# Reading a helical, charge-studded surface with a nanobody

A surface built mostly from helices gives a binder few deep pockets to fill. This one also mixes its chemistry closely: small greasy patches of leucine, valine and alanine sit among arginines and acids, with a histidine in the middle. A binder has to cover the greasy parts and still give each nearby charge an acceptable neighbour. Which of its side chains matter most, and how much change can each one take?

The target is an HTH lysR-type domain-containing protein from bacteria; helix-turn-helix domains of this kind typically bind DNA. The binder is a nanobody, a single antibody domain that makes contact mainly through three loops, CDR1, CDR2 and CDR3. Every structure and every binding outcome described here was computed, not measured in a laboratory.

Target sequence: MEFRQLGYFVAVAEERHFGRAARRLYVTGPSLSQQIQALERDLHVTLFERSPRSVVLTPAGEVLLQHAHVLLARAERARDEVRSVGPL

Starting nanobody: DVQLVESGGGLVQPGGSLRLSCAASGDVFRIFIMGWYRQAPGKQRELVATIARFGLTEYADSVKGRFTISRDNAKNTVYLQMNSLRPEDTAVYYCNAYAYGAGLRVIRYWGQGTLVTVSS

Computed backbone of the complex, before any changes:
Amino acid sequence: MEFRQLGYFVAVAEERHFGRAARRLYVTGPSLSQQIQALERDLHVTLFERSPRSVVLTPAGEVLLQHAHVLLARAERARDEVRSVGPL
Amino acid sequence: DVQLVESGGGLVQPGGSLRLSCAASGDVFRIFIMGWYRQAPGKQRELVATIARFGLTEYADSVKGRFTISRDNAKNTVYLQMNSLRPEDTAVYYCNAYAYGAGLRVIRYWGQGTLVTVSS
Repeated sequence: MEFRQLGYFVAVAEERHFGRAARRLYVTGPSLSQQIQALERDLHVTLFERSPRSVVLTPAGEVLLQHAHVLLARAERARDEVRSVGPL
Repeated sequence: DVQLVESGGGLVQPGGSLRLSCAASGDVFRIFIMGWYRQAPGKQRELVATIARFGLTEYADSVKGRFTISRDNAKNTVYLQMNSLRPEDTAVYYCNAYAYGAGLRVIRYWGQGTLVTVSS
């Protein structure tokens, strides 16, 4: 599981639409779909249900979204802390 | 853009209580975590508590059992209930928010800070 995949997952979860998420992420729709499928294979779960109206989180997707928010915030905090040390 | 405004700081005796508030405004739907940091004189800013969009909380070990973070989604406001205050809790307390930006960006926003002084 890669941090980039978590970012892609969050974008799809928030936009509820692969095309809008791909535009927000500056990637192609097929590339985004492949990354979500790779994440689902890695976790051995389905993260999204596709309905006639929208893309909806599965129960596993809801769990991942809560963790993804925390992990992405913690990564940004770590980056800020590293940047504040200064050059060697 | 996001603005954060803290209130509720002040002077309190050891063992006392205070409640801090932080109201968020602007692009608030992009916020996914809010929380509190503090900075004592001569020290680095440190995490106190966070609360995620779905209610998941994290606390620094030094405040567990004494401080409680909560949120009111209708008001886009987070609260820090500080009980059993100690002199070492004296600091400027900063509200912080994490928001999603374009692409894979995560953006941090800070409030102005509110002073909490715990002394006899």

Residues are numbered sequentially along each chain, not by an antibody scheme. In the starting model, the binder's F32 and I33 (CDR1) lay against the target's H69, V70 and A73. In CDR2, the binder's F54 covered L65, Q66 and H69, while R53 formed a salt bridge with E14. CDR3 reached furthest: the binder's Y100 met V10, E14, H69 and L72, and L104 sat among R4, G7, Y8 and L25. Each mutant below is compared with the parent, meaning the best design at that point.

1. The L56S mutant came out behind the parent in the prediction. Residue 56 is in CDR2, where the parent's leucine only grazed the target's V70, and the serine did the same. Nearby, the binder's L47 gained contact with R77 and its E58 with R74, so the contacts alone do not explain the loss. A smaller, more polar side chain probably suits greasy V70 less well. The starting design remained the parent.

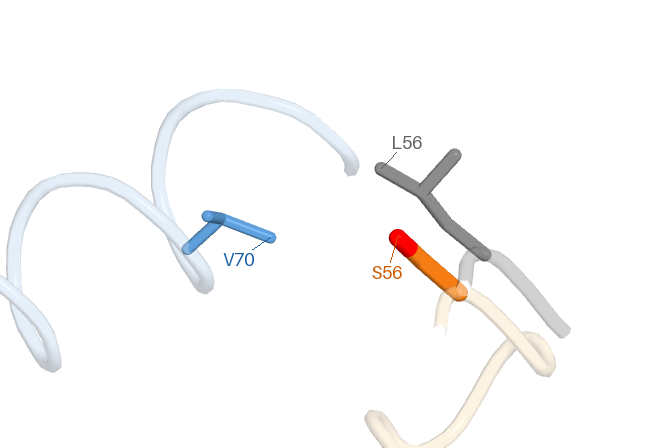
Close-up of L56S, with the old side chain in gray, the new one in orange and the target's V70 in blue. In every panel, a dashed line is a polar contact in that particular model; the text counts only contacts that most of the models share.

2. With A102D, the modelled interface improved. A102, in CDR3, had made only light contact with the target's R24 and Y26; the aspartate rested firmly against Y26. The binder's R30 also moved close to R24, an unfavourable pairing of like charges. An acid near R24 may help offset that positive charge, although no salt bridge between the two was modelled. D102 was carried forward into the new parent.

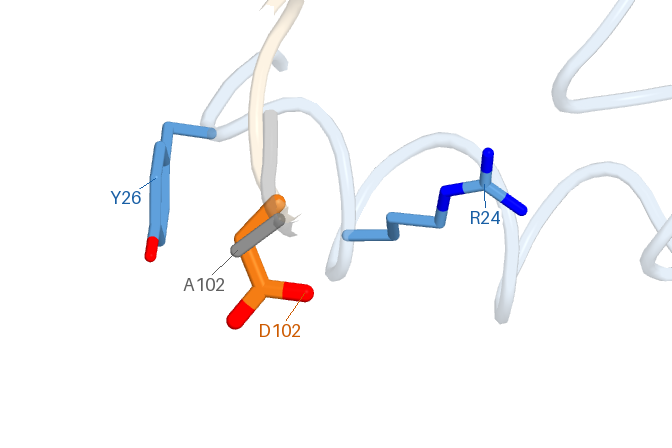
Close-up of A102D beside the target's R24 and Y26.

3. The E58R mutant fell far behind in the prediction. In the parent, the CDR2 residue E58 formed a salt bridge with the target's R77. Arginine reverses the charge at that spot, and the modelling found no placement for the mutant that could be trusted. The likely reason is simple: two positive side chains would repel each other where an opposite pair had attracted. The parent kept E58.

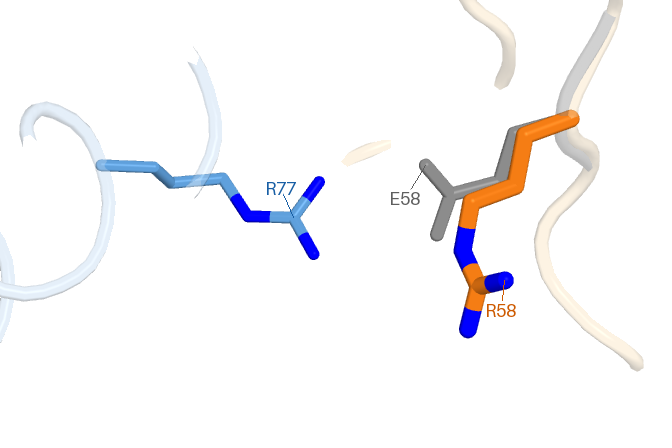
Close-up of E58R, laid onto the parent's pose, with the target's R77.

4. I33S, L104G and V106I were made together, and the modelled interface deteriorated badly. The binder settled in a different pose. S33 formed a hydrogen bond to the target's E14 in place of isoleucine's contact with V70, and I106 met L72 where valine had met E76. G104 kept only faint contact with the R4, G7, Y8 and L25 group that leucine had filled. Losing that greasy bulk may have contributed, but the three substitutions cannot be separated. None was kept.

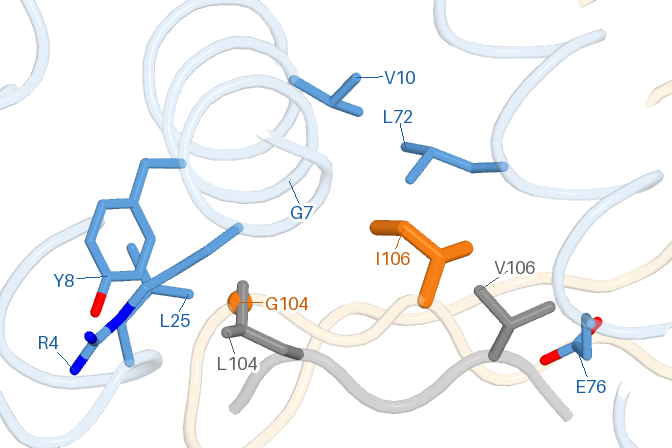
Close-up of L104G and V106I, with the target's R4, G7, Y8, V10, L25, L72 and E76.

5. G103R came out behind in the prediction. The parent's G103, in CDR3, paired backbone to backbone with the target's R24. The arginine lay against Y26 instead, and that pairing was gone. The neighbouring L104 gained V10, A11 and R24 but lost R4, while D102 lost Y26 and Y98 lost E76. The lost backbone pairing is a plausible cause, and an added positive charge near R24 may not have helped. The parent was unchanged.

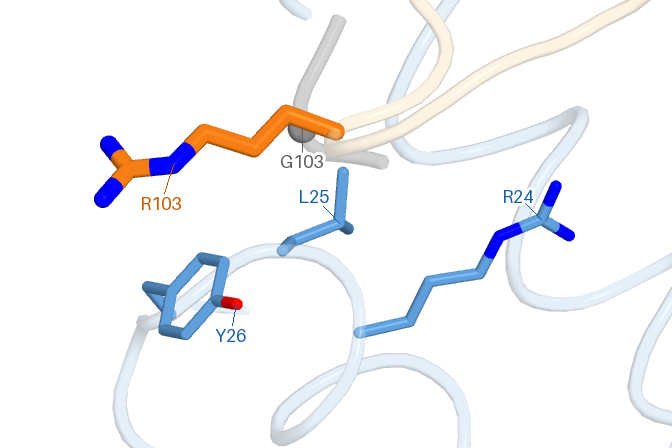
Close-up of G103R, with the target's R24, L25 and Y26.

6. For V106E, the prediction put the mutant far behind. The parent's V106, in CDR3, rested against the target's E76. With glutamate there, no reliable placement emerged. Putting an acid next to an acid probably creates repulsion, where valine had offered a neutral, greasy surface. The valine stayed.

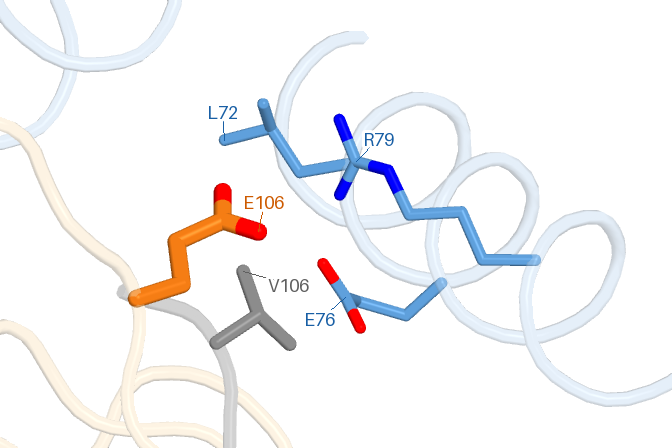
Close-up of V106E, with the target's L72, E76 and R79.

7. Y98N, D102P and V106I, all in CDR3, were combined, and the mutant came out far behind in the prediction. In the parent, Y98 covered the target's A73 and E76, D102 touched Y26, and V106 met E76. The modelling gave no dependable position for any of the three replacements. Asparagine lacks tyrosine's broad aromatic ring, and proline lacks aspartate's charge, so either could have hurt; the result does not say which. The parent carried on as before.

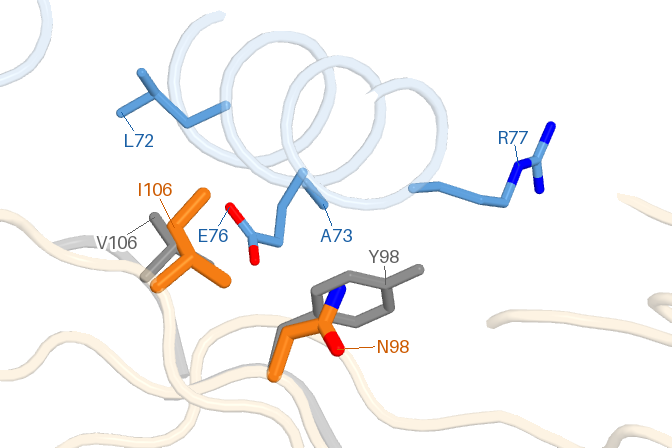
Close-up of Y98N and V106I, laid onto the parent's pose, with the target's L72, A73, E76 and R77.

8. When R30Q, I33L and R108D were made together, the modelled interface deteriorated severely. The parent's R30 lay along the target's R24 despite their like charges, I33 touched V70, and R108 formed a salt bridge with D80. No trustworthy arrangement was found for the mutant. R108D is the easiest to suspect, since it would set an acid against D80, but nothing here isolates it. All three original residues were retained.

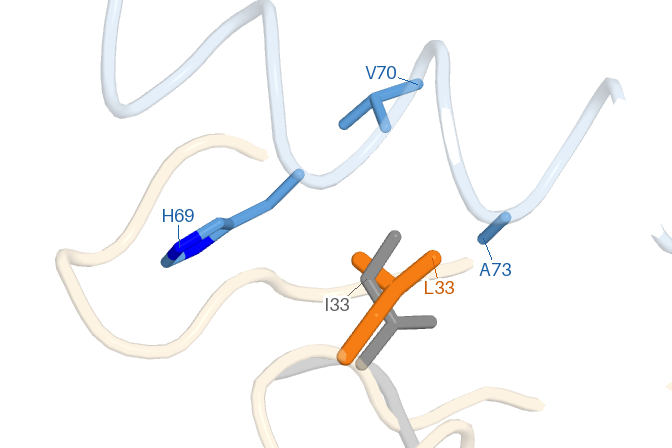
Close-up of I33L, with the target's H69, V70 and A73.

9. F54L, D102A and L104G together left the mutant behind in the prediction. The pose shifted. L54 touched the target's E14 rather than the L65, Q66 and H69 surface that phenylalanine had covered, A102 only skimmed L25 and Y26, and G104 kept just a backbone hydrogen bond with L25. F32 also lost H69 and A73, although F29 gained contact with R24 and R30 with Y26. The mutant had given up greasy bulk at two positions, a reasonable but unproven explanation. The parent stood.

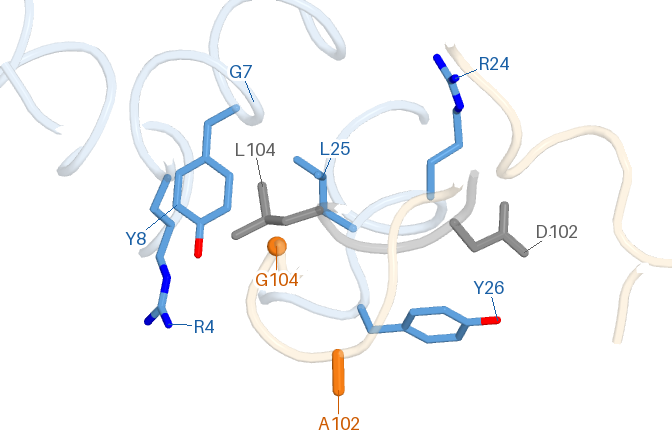
Close-up of L104G and D102A, with the target's R4, G7, Y8, R24, L25 and Y26.

10. The mutant carrying F32G, G103N and V106I came out far behind in the prediction. The parent's F32 sat against the target's H69 and A73, G103 paired with the backbone of R24, and V106 touched E76. Once again the model offered no placement worth trusting. Glycine removes the whole aromatic side chain at position 32, which may well matter, but the other two changes cloud the reading. Nothing was carried forward.

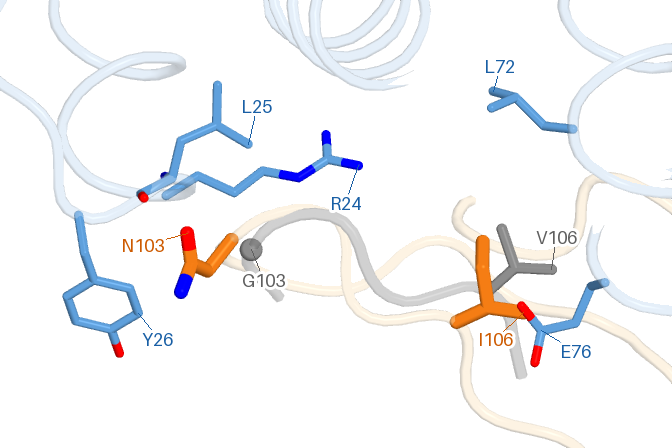
Close-up of G103N and V106I, with the target's R24, L25, Y26, L72 and E76.

11. I33V left the prediction about level with the parent. The CDR1 valine touched the target's A73 instead of V70. Around it, F32 gained L72, R53 gained H69 and L56 gained firmer contact with V70, while R108 lost E76. Valine and isoleucine are both greasy and similar in size, which fits the small effect. With no clear gain, I33 stayed in the parent.

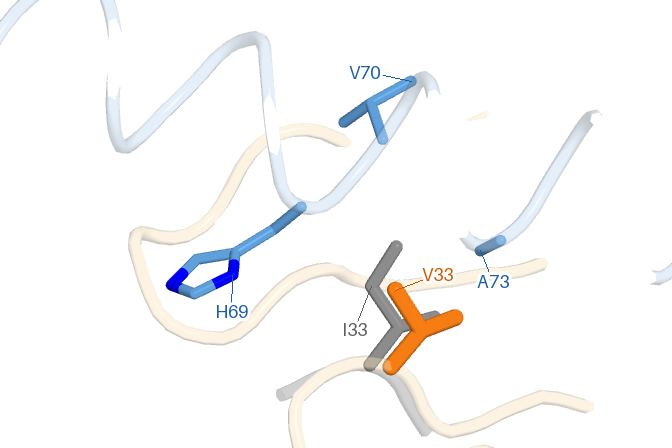
Close-up of I33V, with the target's H69, V70 and A73.

12. G101R fell far behind in the prediction. The parent's G101, in CDR3, did no more than brush the target's R24, and the arginine mutant had no reliable pose. A long, positively charged side chain in place of glycine would bring both bulk and like charge towards R24, and either might be the problem. The glycine remained.

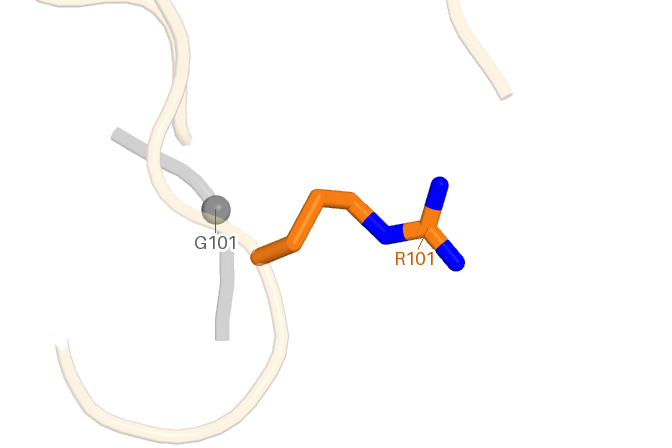
Close-up of G101R on the binder, where no target residue is close enough to be drawn.

13. L56P, G101I and V106L were tried as a set, and the modelled interface deteriorated greatly. P56 sat against the target's Q66, I101 had no lasting contact, and L106 still met E76 as valine had. F32 gained L72 and A52 gained H69, but R53 came close to R24, F54 lost Q66 and Y98 lost A73. The loss of Y98's contact with A73 may be part of the cost. No single substitution can be blamed, and the parent was unchanged.

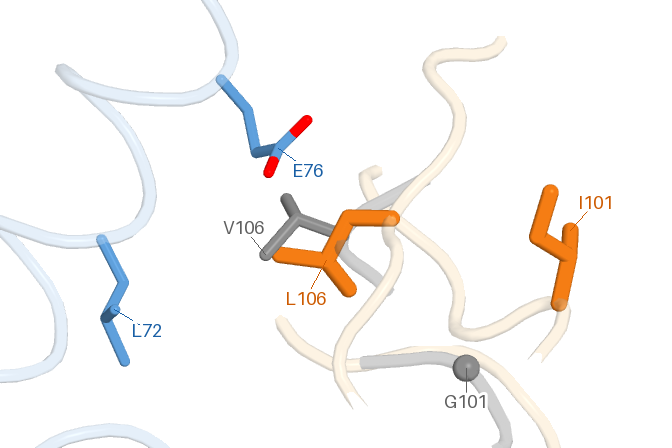
Close-up of V106L and G101I, with the target's L72 and E76.

14. G103A came out behind in the prediction. Alanine is the smallest step up from glycine, yet the backbone pairing with the target's R24 disappeared here too, and A103 rested on Y26. L104 gained V10, A11 and R24 but lost R4 and G7, and Y98 lost E76. Since uncharged alanine also fell behind, charge cannot be the whole story at position 103; the missing backbone pairing is the likelier common thread. G103 stayed.

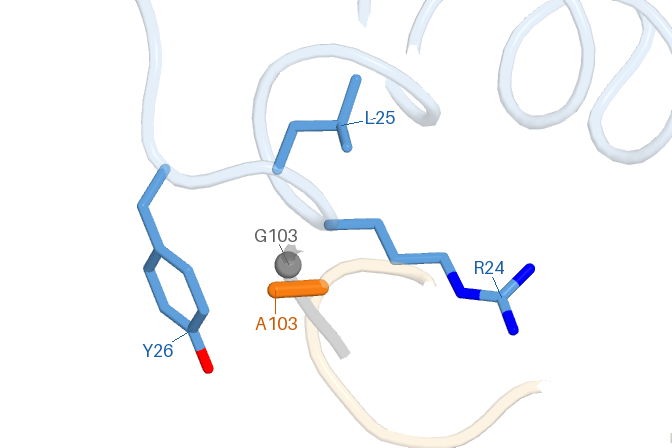
Close-up of G103A, with the target's R24, L25 and Y26.

15. With I33Y, the mutant came out ahead in the prediction. The tyrosine lay against the target's A73 rather than V70. F32 gained L72, R53 gained H69 and L56 gained V70, but the I33V mutant had shown those same gains without improving. The advantage therefore more likely lies in tyrosine itself, which is larger and aromatic and carries a polar group. Y33 joined D102 in the new parent.

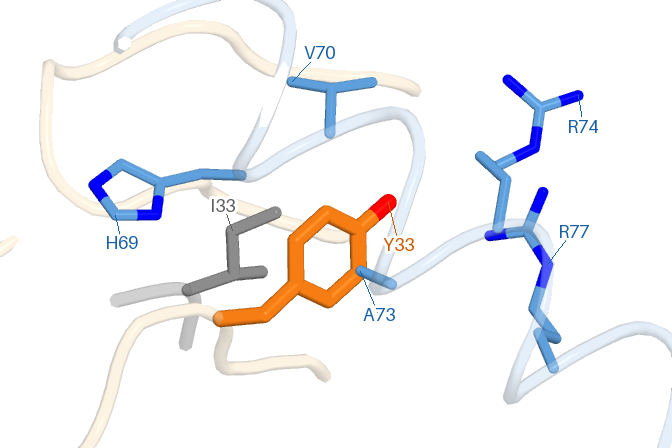
Close-up of I33Y, with the target's H69, V70, A73, R74 and R77.

16. F29S, R53K and V106I were made together, and the modelled interface improved. Neither residue at position 29 held on to the target. K53 kept arginine's salt bridge with the target's E14 and its contact with H69, as expected from an exchange of one positive side chain for another. I106 held E76 and added L72. Isoleucine's extra greasy bulk may have helped, but the gain belongs to the set. All three substitutions entered the new parent.

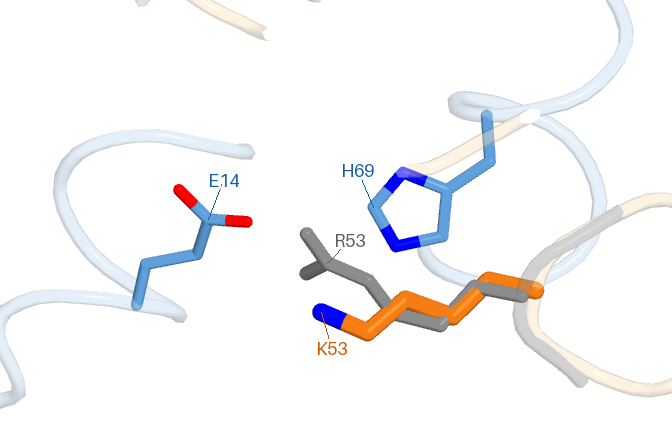
Close-up of R53K, with the target's E14 and H69.

17. The R30F mutant came out behind in the prediction. The parent's R30, in CDR1, lay along the target's R24 despite the matching charges, whereas F30 scarcely reached it. Removing a like-charge pair might have been expected to help, so charge does not explain this result. The weaker contact with R24 is the more plausible reason. R30 was retained.

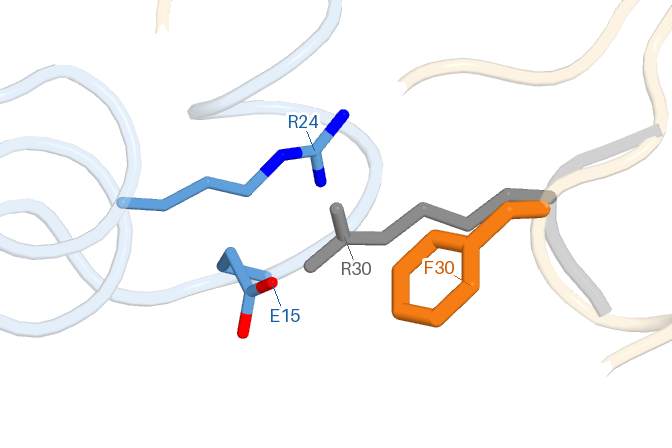
Close-up of R30F, with the target's E15 and R24.

18. For F32L, the prediction put the mutant far behind. The parent's CDR1 phenylalanine touched the target's H69, L72 and A73; leucine held only H69. Y33 gained V70 and R74, but K53 lost its salt bridge with E14, and Y100 lost both its contact with E14 and its hydrogen bond to H69. Leucine is greasy too, so the loss probably reflects the missing aromatic ring. The parent kept F32.

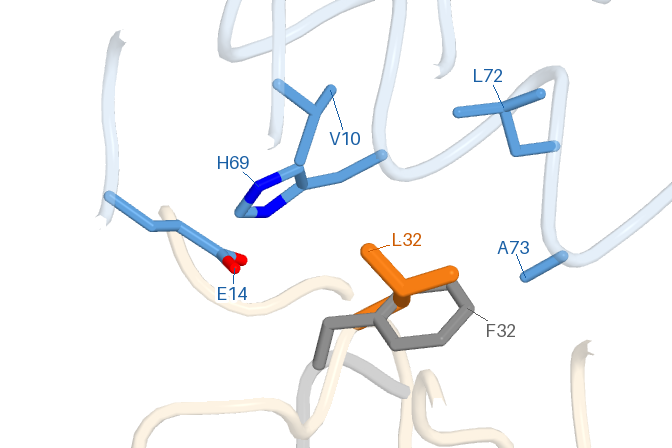
Close-up of F32L, with the target's V10, E14, H69, L72 and A73.

The best design overall was therefore the parent formed by F29S, R53K and V106I on top of A102D and I33Y. It came out far ahead of the starting design in the prediction.

Final nanobody: DVQLVESGGGLVQPGGSLRLSCAASGDVSRIFYMGWYRQAPGKQRELVATIAKFGLTEYADSVKGRFTISRDNAKNTVYLQMNSLRPEDTAVYYCNAYAYGDGLRIIRYWGQGTLVTVSS

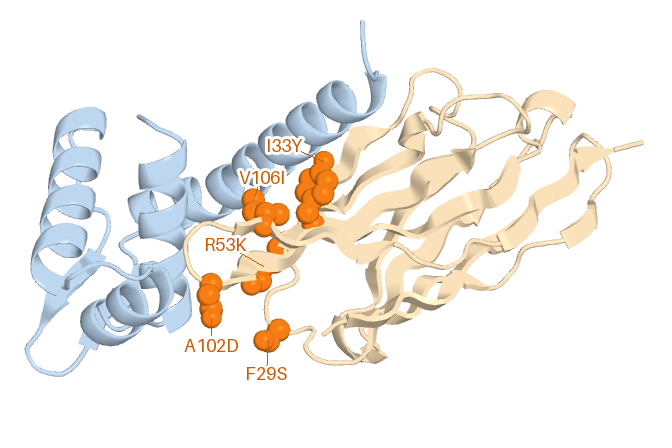
The whole final complex, with the target in pale blue, the binder in pale orange and the side chains that differ from the start shown as orange spheres.

What does this target want from a binder? The predictions favor an aromatic core. The binder's F32 covers H69, L72 and A73, and leucine was a poor substitute. Y33 touches A73 and, in the final model, hydrogen-bonds to R77; valine there was merely level with isoleucine. Y98 and Y100 also make broad contacts, though Y98 was changed only alongside other residues and Y100 never was.

Greasy side chains appear to suit the edges. L56 faces V70, and serine there fell behind. L104 fills the space among R4, G7, Y8 and L25, and F54 covers L65, Q66 and H69. Both lost ground when cut back, but only in combined mutants. At position 106, a greasy residue beside L72 and E76 looks right and an acid looks harmful; isoleucine's advantage over valine remains unproven, since it also appeared in sets that failed.

Charges need matching partners. The predictions favor an acid at position 58, facing R74 and R77, and a positive residue at 53, facing E14. R108 pairs with D80, although its replacement was never tested alone. Aspartate at 102 was favored near Y26 and R24. R30 is a caution against applying the charge rule too strictly, because it sits beside R24 and still outperformed phenylalanine.

Finally, the predictions favor leaving the CDR3 glycines alone. At 103, both alanine and arginine cost the backbone pairing with R24, and at 101, arginine was strongly disfavored. The changes to avoid are reversed charges at 58 and 106, added side chains at 103, arginine at 101, and the loss of the aromatic ring at 32.